# Side-chain recognition between a minibinder and RelE

The target was the addiction module toxin RelE from Prevotella.

Target sequence: MKWNVEFTKEFLRMAKPLWKRYRSLMDDLDEFRKSLTDDPFQGVVLQPGIRKIRMAIKSKGGGKSKGARIITLTFAVDEEKAKVVLLLIYDHNQADTVDRKMVKIVAQRLGYDVDDLQDEGKTK

Starting minibinder sequence: DEDDDELYDPEDMMEYILEAFGGNPEYREKLEKILEVLKKIDPDNDEAEELLMAMYLKLKEMQDEGKSDEEIAEEFDKFREKFEEIANQ

Co-folded model of the target and the binder:
């Protein structure tokens, strides 16, 4: 099963200052997208359907621990289609934790209701 | 230290994209037309920079999915139209 991965406008807005600083970022994101199409259930579950995943920034160095943090939303569209939506990205330096209110606000702006999401089960 | 890195302007971003796709003459031609449109847009325009990022990722995805050169060329045209909309604001 291949997962559809969506880069949202809000995600790209947050990624832009990182790309201006780290030349490799867009290739890092493309590699990350490929990883998610095979397995979106990486990293730490923050709540049902919401994960925090580490991504190395090659031109920054320091591996995943000093790279980016990406917040993802996962859900099934139907039995044949599943989707991963990239909600937020930030440098590991910017915060150790993501405010759940911020995740909900960003998801709602994109048309998602995170309170109704189920984790990898997709069907409840 | 990080204070000298914010100078990655839209033309630098476009150069990066040209390196990724410019080996195909048709893609290069389309990218050069987009660059001409970008020169008419305020270099600080956030929407244009975000659209460049979206274009890169979409085109890479289409290549990975095995889309034809014609399908990819049509997607370039769709992105050029979006850049033109920004330039006409």
């Amino acid at each position: 099963m291949k997962w559809n991965v969506e880069f949202t406008k809000e995600f790209l807005r947050m990624a832009k200052p990182l790309w201006k600083r780290y030349r490799s970022l867009m290739d890092d994101l493309d590699e990350f997208r490929k990883s998610l199409t095979d397995d979106p259930f990486q990293g730490v579950v923050l709540q049902p359907g919401i994960r925090k995943i580490r991504m190395a920034i090659k031109s920054k160095g320091g591996g995943k621990s000093k790279g980016a943090r990406i917040i993802t939303l996962t859900f099934a569209v139907d039995e044949e289609k599943a989707k991963v939506v990239l909600l937020l990205i930030y440098d590991h330096n910017q915060a150790d934790t993501v405010d759940r209110k911020m995740v909900k606000i960003v998801a709602q702006r994109l048309g998602y209701d995170v309170d109704d999401l189920q984790d990898e089960g997709k069907t409840k | 230290d990080e204070d000298d890195d914010e100078l990655y302007d839209p033309e630098d971003m476009m150069e990066y994209i040209l390196e990724a796709f410019g080996g195909n003459p048709e893609y290069r031609e389309k990218l050069e037309k987009i660059l001409e449109v970008l020169k008419k847009i305020d270099p600080d325009n956030d929407e244009a920079e975000e659209l460049l990022m979206a274009m890169y990722l979409k085109l890479k995805e289409m290549q990975d999915e095995g889309k034809s050169d014609e399908e990819i060329a049509e997607e370039f045209d769709k992105f050029r139209e979006k850049f033109e909309e920004i330039a006409n604001q």

All structures here were predicted, and all binding outcomes were computed from their interfaces rather than measured.

## The binder's third helix and the loop beyond it

In the first step, the binder mutation S68T left the ranking essentially unchanged. Position 68 lay in a loop, where neither serine nor the slightly larger threonine kept any contact with the target. The starting design remained the parent, meaning the best design so far, on which the next mutations were made.

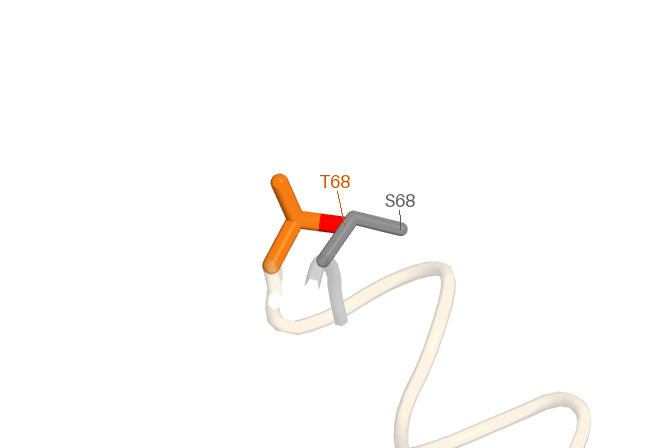
S68T is shown with the old side chain gray and the new one orange; target residues, blue in these close-ups, are too distant to appear. In every panel, a dashed line is a polar contact in that particular model; the text follows the consensus of the predictions, so the two can differ.

Step 2, M53Q/K60E, ranked far lower than the parent. Both positions belonged to the third helix. M53 had nestled among target L12, A15, K16, W19 and M26, while K60 had rested against target D30. The variant could not be placed reliably on RelE, so its contacts were unknown. A polar amide plausibly suited the largely hydrophobic site less well than methionine, and glutamate may have been repelled by D30, but the two effects could not be separated.

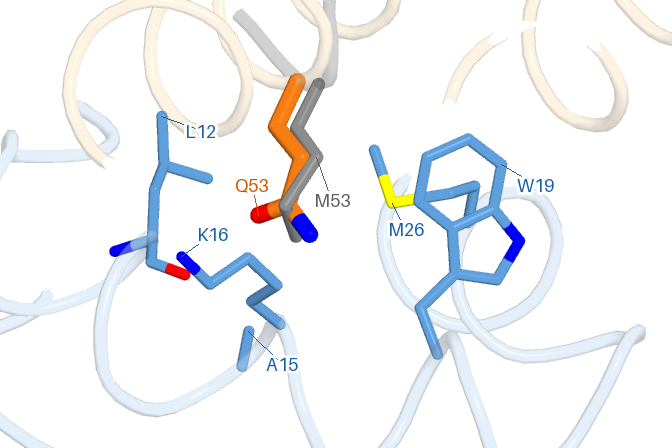
M53Q is laid onto the parent's pose beside target L12, A15, K16, W19 and M26.

E19Q/L57K, in step 3, gave a large predicted loss. Binder E19, in the first helix, had no lasting target partner, whereas L57, in the third, had packed against target F7, M26, L29 and D30. The prediction offered no trustworthy binding arrangement for this variant. L57K was the likelier cause, since burying a charged amine among nonpolar groups is costly, although it was not tested alone.

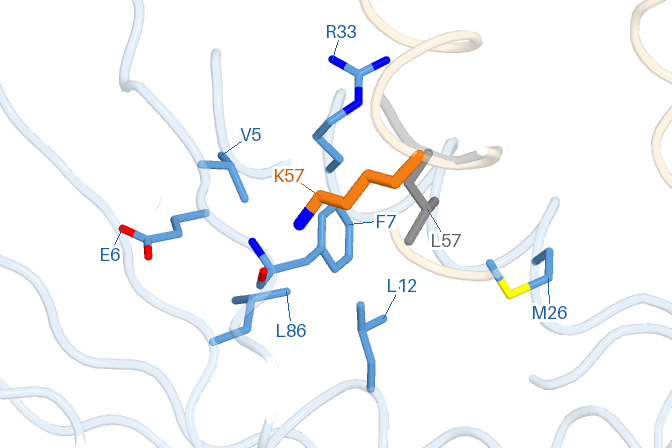
L57K is superimposed on the parent's pose, with target residues including F7, L12, M26 and R33.

Step 4 combined D46K/L57M and was computed to be strongly unfavorable. In the third helix, D46 had formed a salt bridge with target K16; lysine brought a like charge and only grazed that residue. Methionine at 57 kept all of leucine's partners, while binder Y8 lost its packing against target W19. The charge reversal offered the simplest explanation, though a poorer fit of the more flexible methionine could not be excluded.

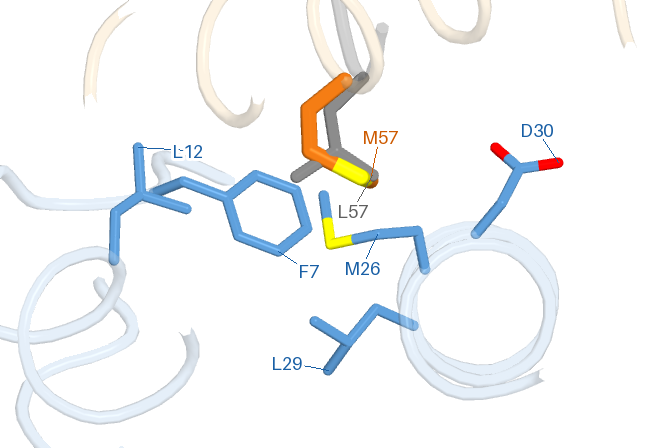
L57M is shown among target F7, L12, M26, L29 and D30.

With E2D/L57V, step 5 ranked worse. Valine still touched target F7 but no longer reached M26, L29 or D30. In the binder's N-terminal loop, position 2 gave up a marginal contact with target R21, and Y8 lost a hydrogen bond to target R23. The reduced packing suggested that position 57 needed reach as well as hydrophobicity, with the caveat that two residues had changed.

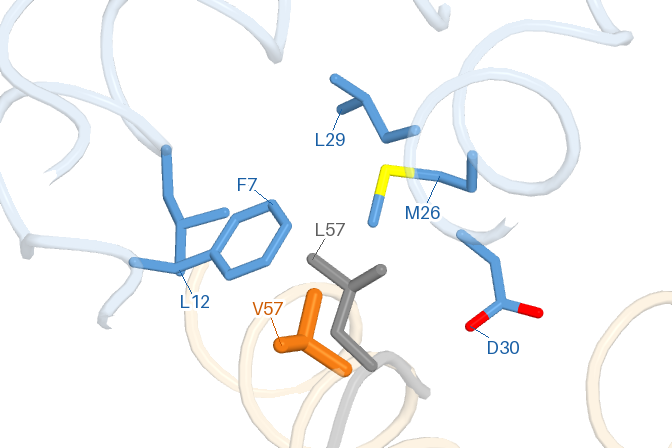
L57V appears with target F7, L12, M26, L29 and D30.

Step 6, E49P/E61P, was a predicted loss. Proline at 49 still lay against target K16 but could not replace glutamate's salt bridges to K16 and K20, and position 61 stayed in contact with target R33. Other contacts shifted: binder Y16 gained packing with target M26, binder D46 gained a backbone hydrogen bond to K16, and binder Y8 let go of target W19 and R23. Both the missing charges and the strain of two prolines in the third helix may have contributed. None of the mutations up to this point was carried forward.

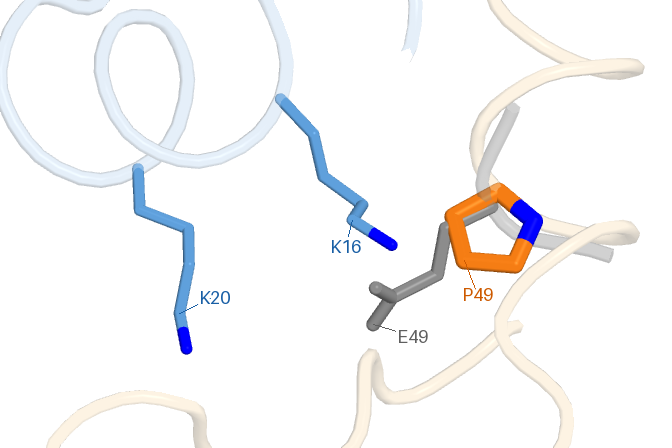
E49P is shown next to target K16 and K20.

## The binder's N-terminal loop

E2Y, in step 7, ranked level with the parent. Glutamate had only brushed target R21, and tyrosine found no stable partner at all. An aromatic ring apparently had little to offer at this point in the loop, and the mutation was not kept.

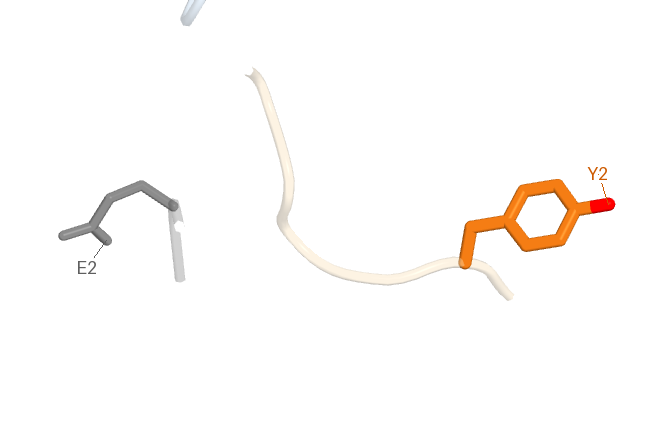
E2Y is shown with the parent laid onto the new pose and no target residue near enough to draw.

Step 8, D5W, ranked higher. Aspartate had made only glancing contact with target K20 and R21. Tryptophan packed against target W19, R21 and R23 and hydrogen bonded to the backbone of W19 and K20. An indole offers a broad face for aromatic and arginine side chains together with a hydrogen bond donor, a combination that appeared to suit this end of the target helix. The predicted gain came even though binder Y8 lost its contacts with W19 and R23. The D5W variant became the parent.

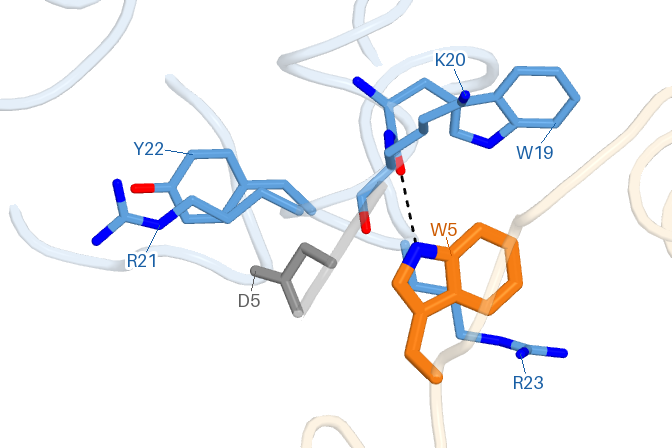
D5W is shown with target W19, K20, R21, Y22 and R23, the earlier binder laid onto the new pose.

W5E/M14I, in step 9, was computed to be unfavorable. Glutamate lost the packing and backbone hydrogen bonds of tryptophan and merely skimmed target K20 and R21. Binder L7, M13 and M53 also lost packing with target K20, K16 and W19, respectively. Position 14, in the first helix, had no steady contact in either form, which pointed to W5E as the main cause. Despite the basic residues nearby, neither acid seen at position 5 engaged them firmly.

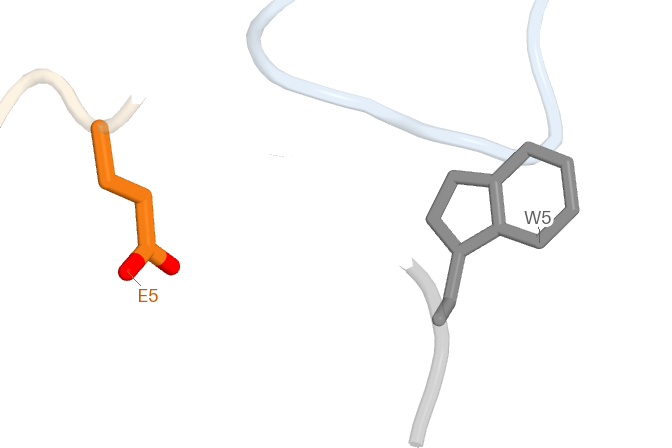
W5E is shown with the parent superimposed on the new pose and no target residue within drawing distance.

## The helical face and its surroundings

Step 10, D44N/L59I, brought a predicted gain. Neither position 44, in a loop, nor position 59, in the third helix, held a target contact before or after. Elsewhere, binder D64 ceased to lie close to the like charge of target D30. A small adjustment may have relieved that repulsion, but the contacts did not establish the cause or show which mutation mattered. Both joined D5W in the new parent.

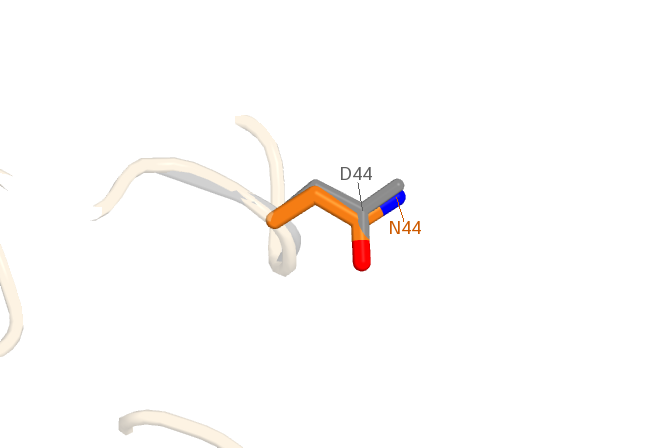
D44N is shown without target residues, none being close enough to draw.

Y56F made no appreciable difference to the ranking in step 11. Phenylalanine preserved this third-helix position's packing against target M26 but, lacking the hydroxyl, lost the hydrogen bond to target D27. Since the mutation came alone, that bond appeared to add little, perhaps because water could satisfy the same groups. The parent kept its tyrosine.

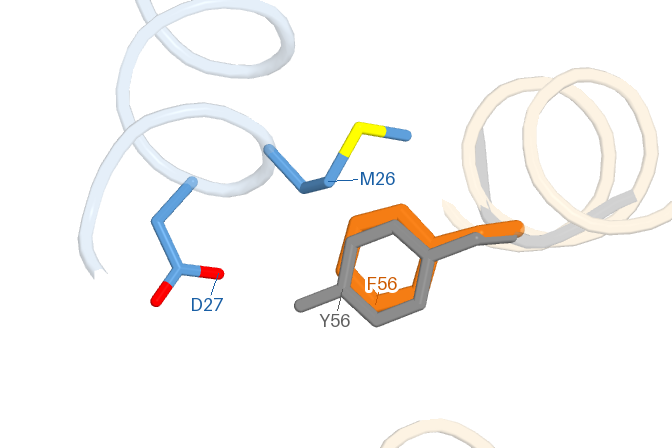
Y56F is shown beside target M26 and D27.

In step 12, M13G/E84K ranked lower. From the first helix, M13 had lain against target K16 and W19, whereas glycine hardly reached W19. Binder W5 also lost its packing with W19, although Y8 gained contact with target K20. Position 84, in the fourth helix, had no steady partner on RelE either way. Removing the methionine side chain was the more probable cause, and glycine may also have loosened the helix.

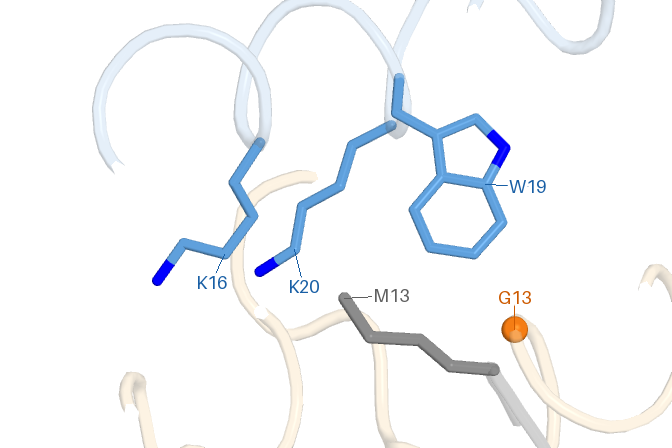
M13G appears with target K16, W19 and K20.

A large predicted loss followed L38A/E49M in step 13. Methionine at 49 retained packing against target K16 but forfeited the salt bridges to K16 and K20, as proline had. Binder W5 and M53 lost their packing with target W19, and M13 exchanged target K16 for M26. Position 38, in the second helix, made no steady target contact, though shortening it could have disturbed the binder's own fold. Both replacements of E49 were consistent with a need for negative charge, but neither was tested alone.

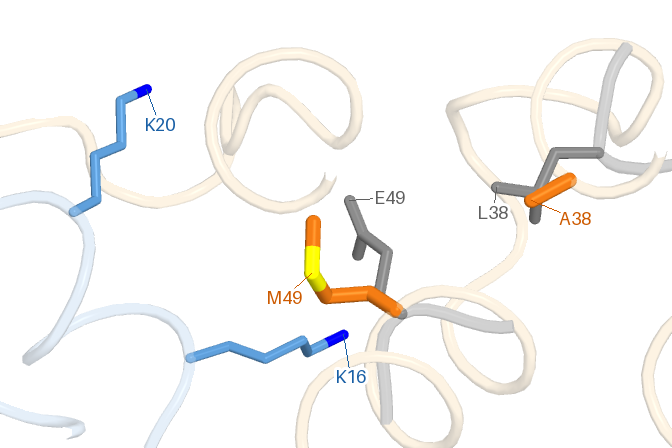
E49M and L38A are shown with target K16 and K20.

Step 14, D4E/E61D, ranked worse than the parent. Loop position 4 had no persistent contact with either acid. At 61, the shorter aspartate kept the packing against target R33 and even added a salt bridge to it. The contacts therefore did not explain the result, and they showed that an extra ion pair need not mean a higher rank.

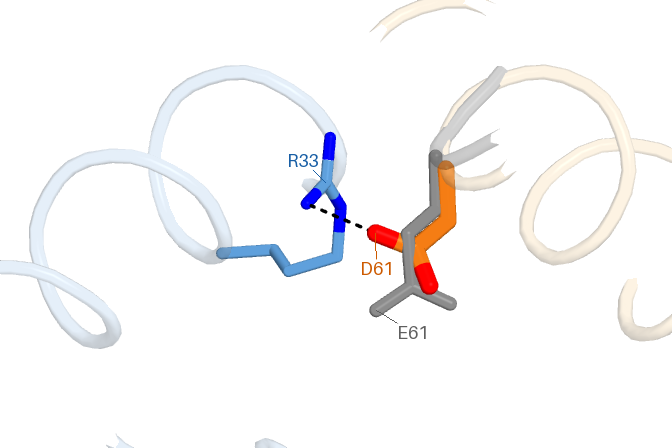
E61D is shown next to target R33.

D1E/K60R, in step 15, was computed to be roughly neutral. The binder's first residue lost a faint contact with target R21, and arginine at 60 leaned on target D30 as lysine had. Either long, basic side chain seemed acceptable opposite this acidic residue. The parent was unchanged.

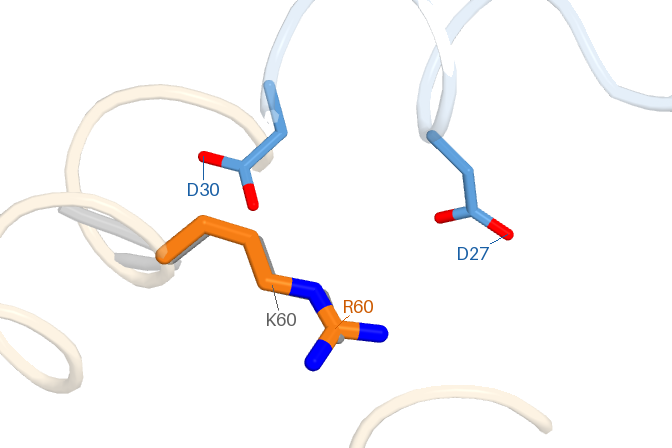
K60R appears beside target D27 and D30.

## Around target L12, W19 and K20

Step 16, L7Y, was computed to be unfavorable. In the parent's N-terminal loop, leucine had packed against both target W19 and K20, but tyrosine kept only K20. This single mutation suggested that a branched aliphatic side chain fitted beside W19 better than a larger, rigid ring. The benefit of an aromatic residue at position 5 did not extend to tyrosine two places along.

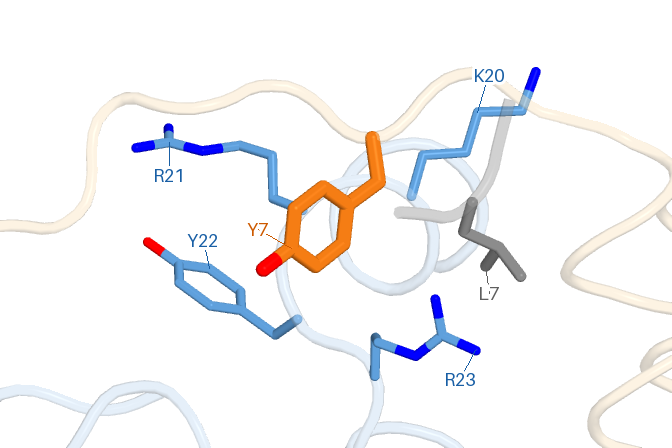
L7Y is shown with target K20, R21, Y22 and R23, the parent laid onto the new pose.

L7Q/M13L ranked lower in step 17. Glutamine at 7 held neither of leucine's target partners, and leucine at 13 kept target W19 but lost K16. Binder W5 and M53 also ceased to pack against W19. Either mutation could have been responsible: both replacements tried at 7 had lost W19, and both at 13 had lost K16. The side chains around the target tryptophan seemed to depend on one another for their placement.

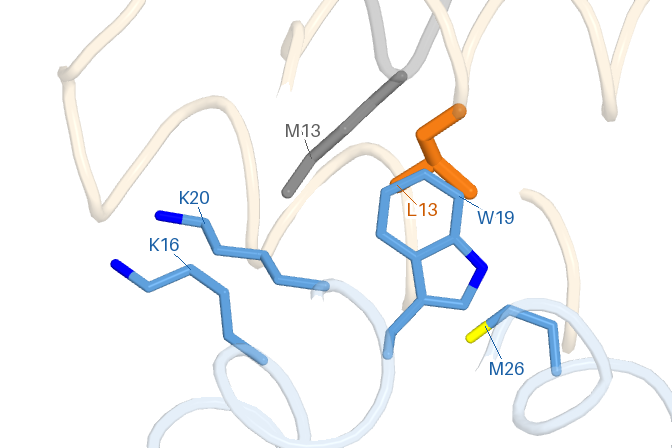
M13L is shown among target K16, W19, K20 and M26.

Step 18, D4G/A54E, ranked about even with the parent. Position 4 still had no regular partner. In the third helix, A54 had scarcely touched target L12, and glutamate formed a salt bridge with target K9. The new pair brought no evident net benefit, possibly because its attraction was offset by the cost of drawing the charges out of water. Neither mutation was retained.

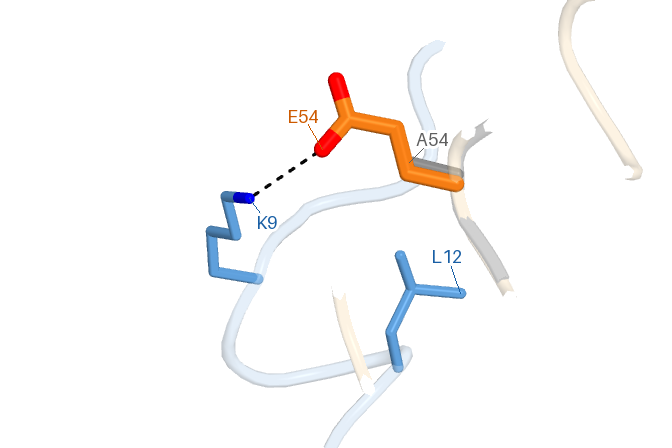
A54E appears with target K9 and L12.

Y16D, in step 19, ranked far worse. The tyrosine in the first helix had packed against target W19; aspartate abandoned that contact and formed a salt bridge with target R23. Binder W5 also lost its packing with W19, and M13 with target K16, while Y8 picked up target K20. With only one residue changed, the result suggested that the ring supported the surrounding cluster in a way that an ion pair could not replace.

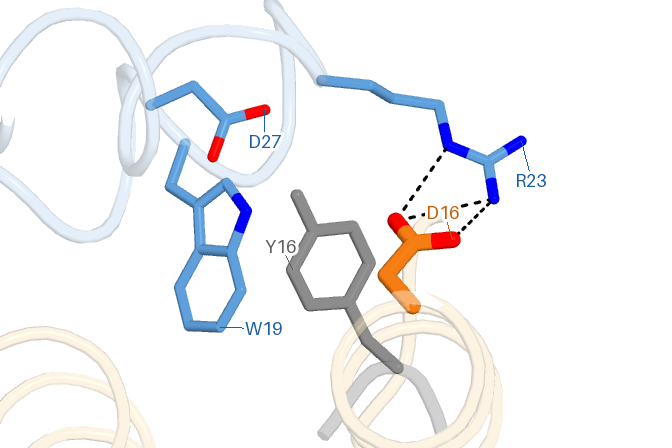
Y16D is shown with target W19, R23 and D27.

## The interface as a whole

The best design was the parent established in step 10, carrying D5W/D44N/L59I. It ranked higher than the starting design, and its interface was predicted with confidence.

Final sequence: DEDDWELYDPEDMMEYILEAFGGNPEYREKLEKILEVLKKIDPNNDEAEELLMAMYLKIKEMQDEGKSDEEIAEEFDKFREKFEEIANQ

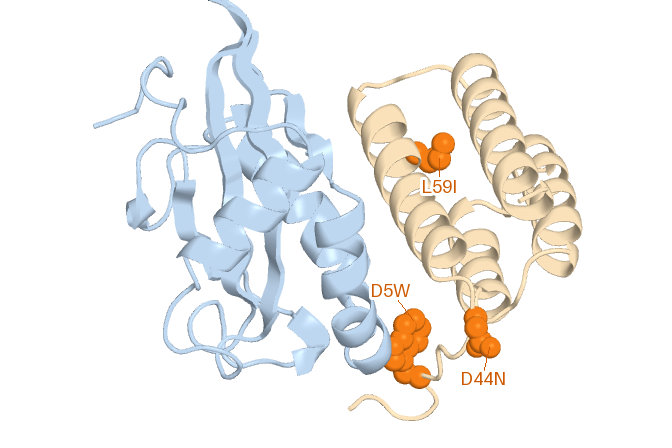
The whole final complex is shown with RelE pale blue, the binder pale orange and the side chains changed by D5W/D44N/L59I as orange spheres.

The predictions favored a binder that surrounded target W19 with nonpolar side chains: tryptophan at 5, which also hydrogen bonded to the target backbone, leucine at 7, methionine at 13 and tyrosine at 16. Single mutations supported the choices at 5, 7 and 16. Binder M53 and L57 extended this surface across target L12, M26, F7 and L29, and paired mutations suggested that both positions needed hydrophobic side chains, with more reach at 57 than valine offered. At 56, either tyrosine or phenylalanine served against M26.

Around that center, the predictions favored complementary charges, although the evidence came from paired mutations. Acids at binder 46 and 49 faced target K16, with E49 also reaching K20, and lysine or arginine at 60 faced target D30. Binder E47, E50 and D64 formed salt bridges with target K9, R13 and R33, respectively, but were never varied. Binder N44 and I59 were favored as a pair, for no clear reason.

The changes to avoid, by these predictions, were polar or charged replacements in the hydrophobic center, side chains that no longer reached their partners, proline or glycine in the contacting helices, and removal of the acids facing K16. No variant that gained a salt bridge at a mutated position ranked higher, and the one that traded aromatic packing against W19 for such a bridge ranked far lower.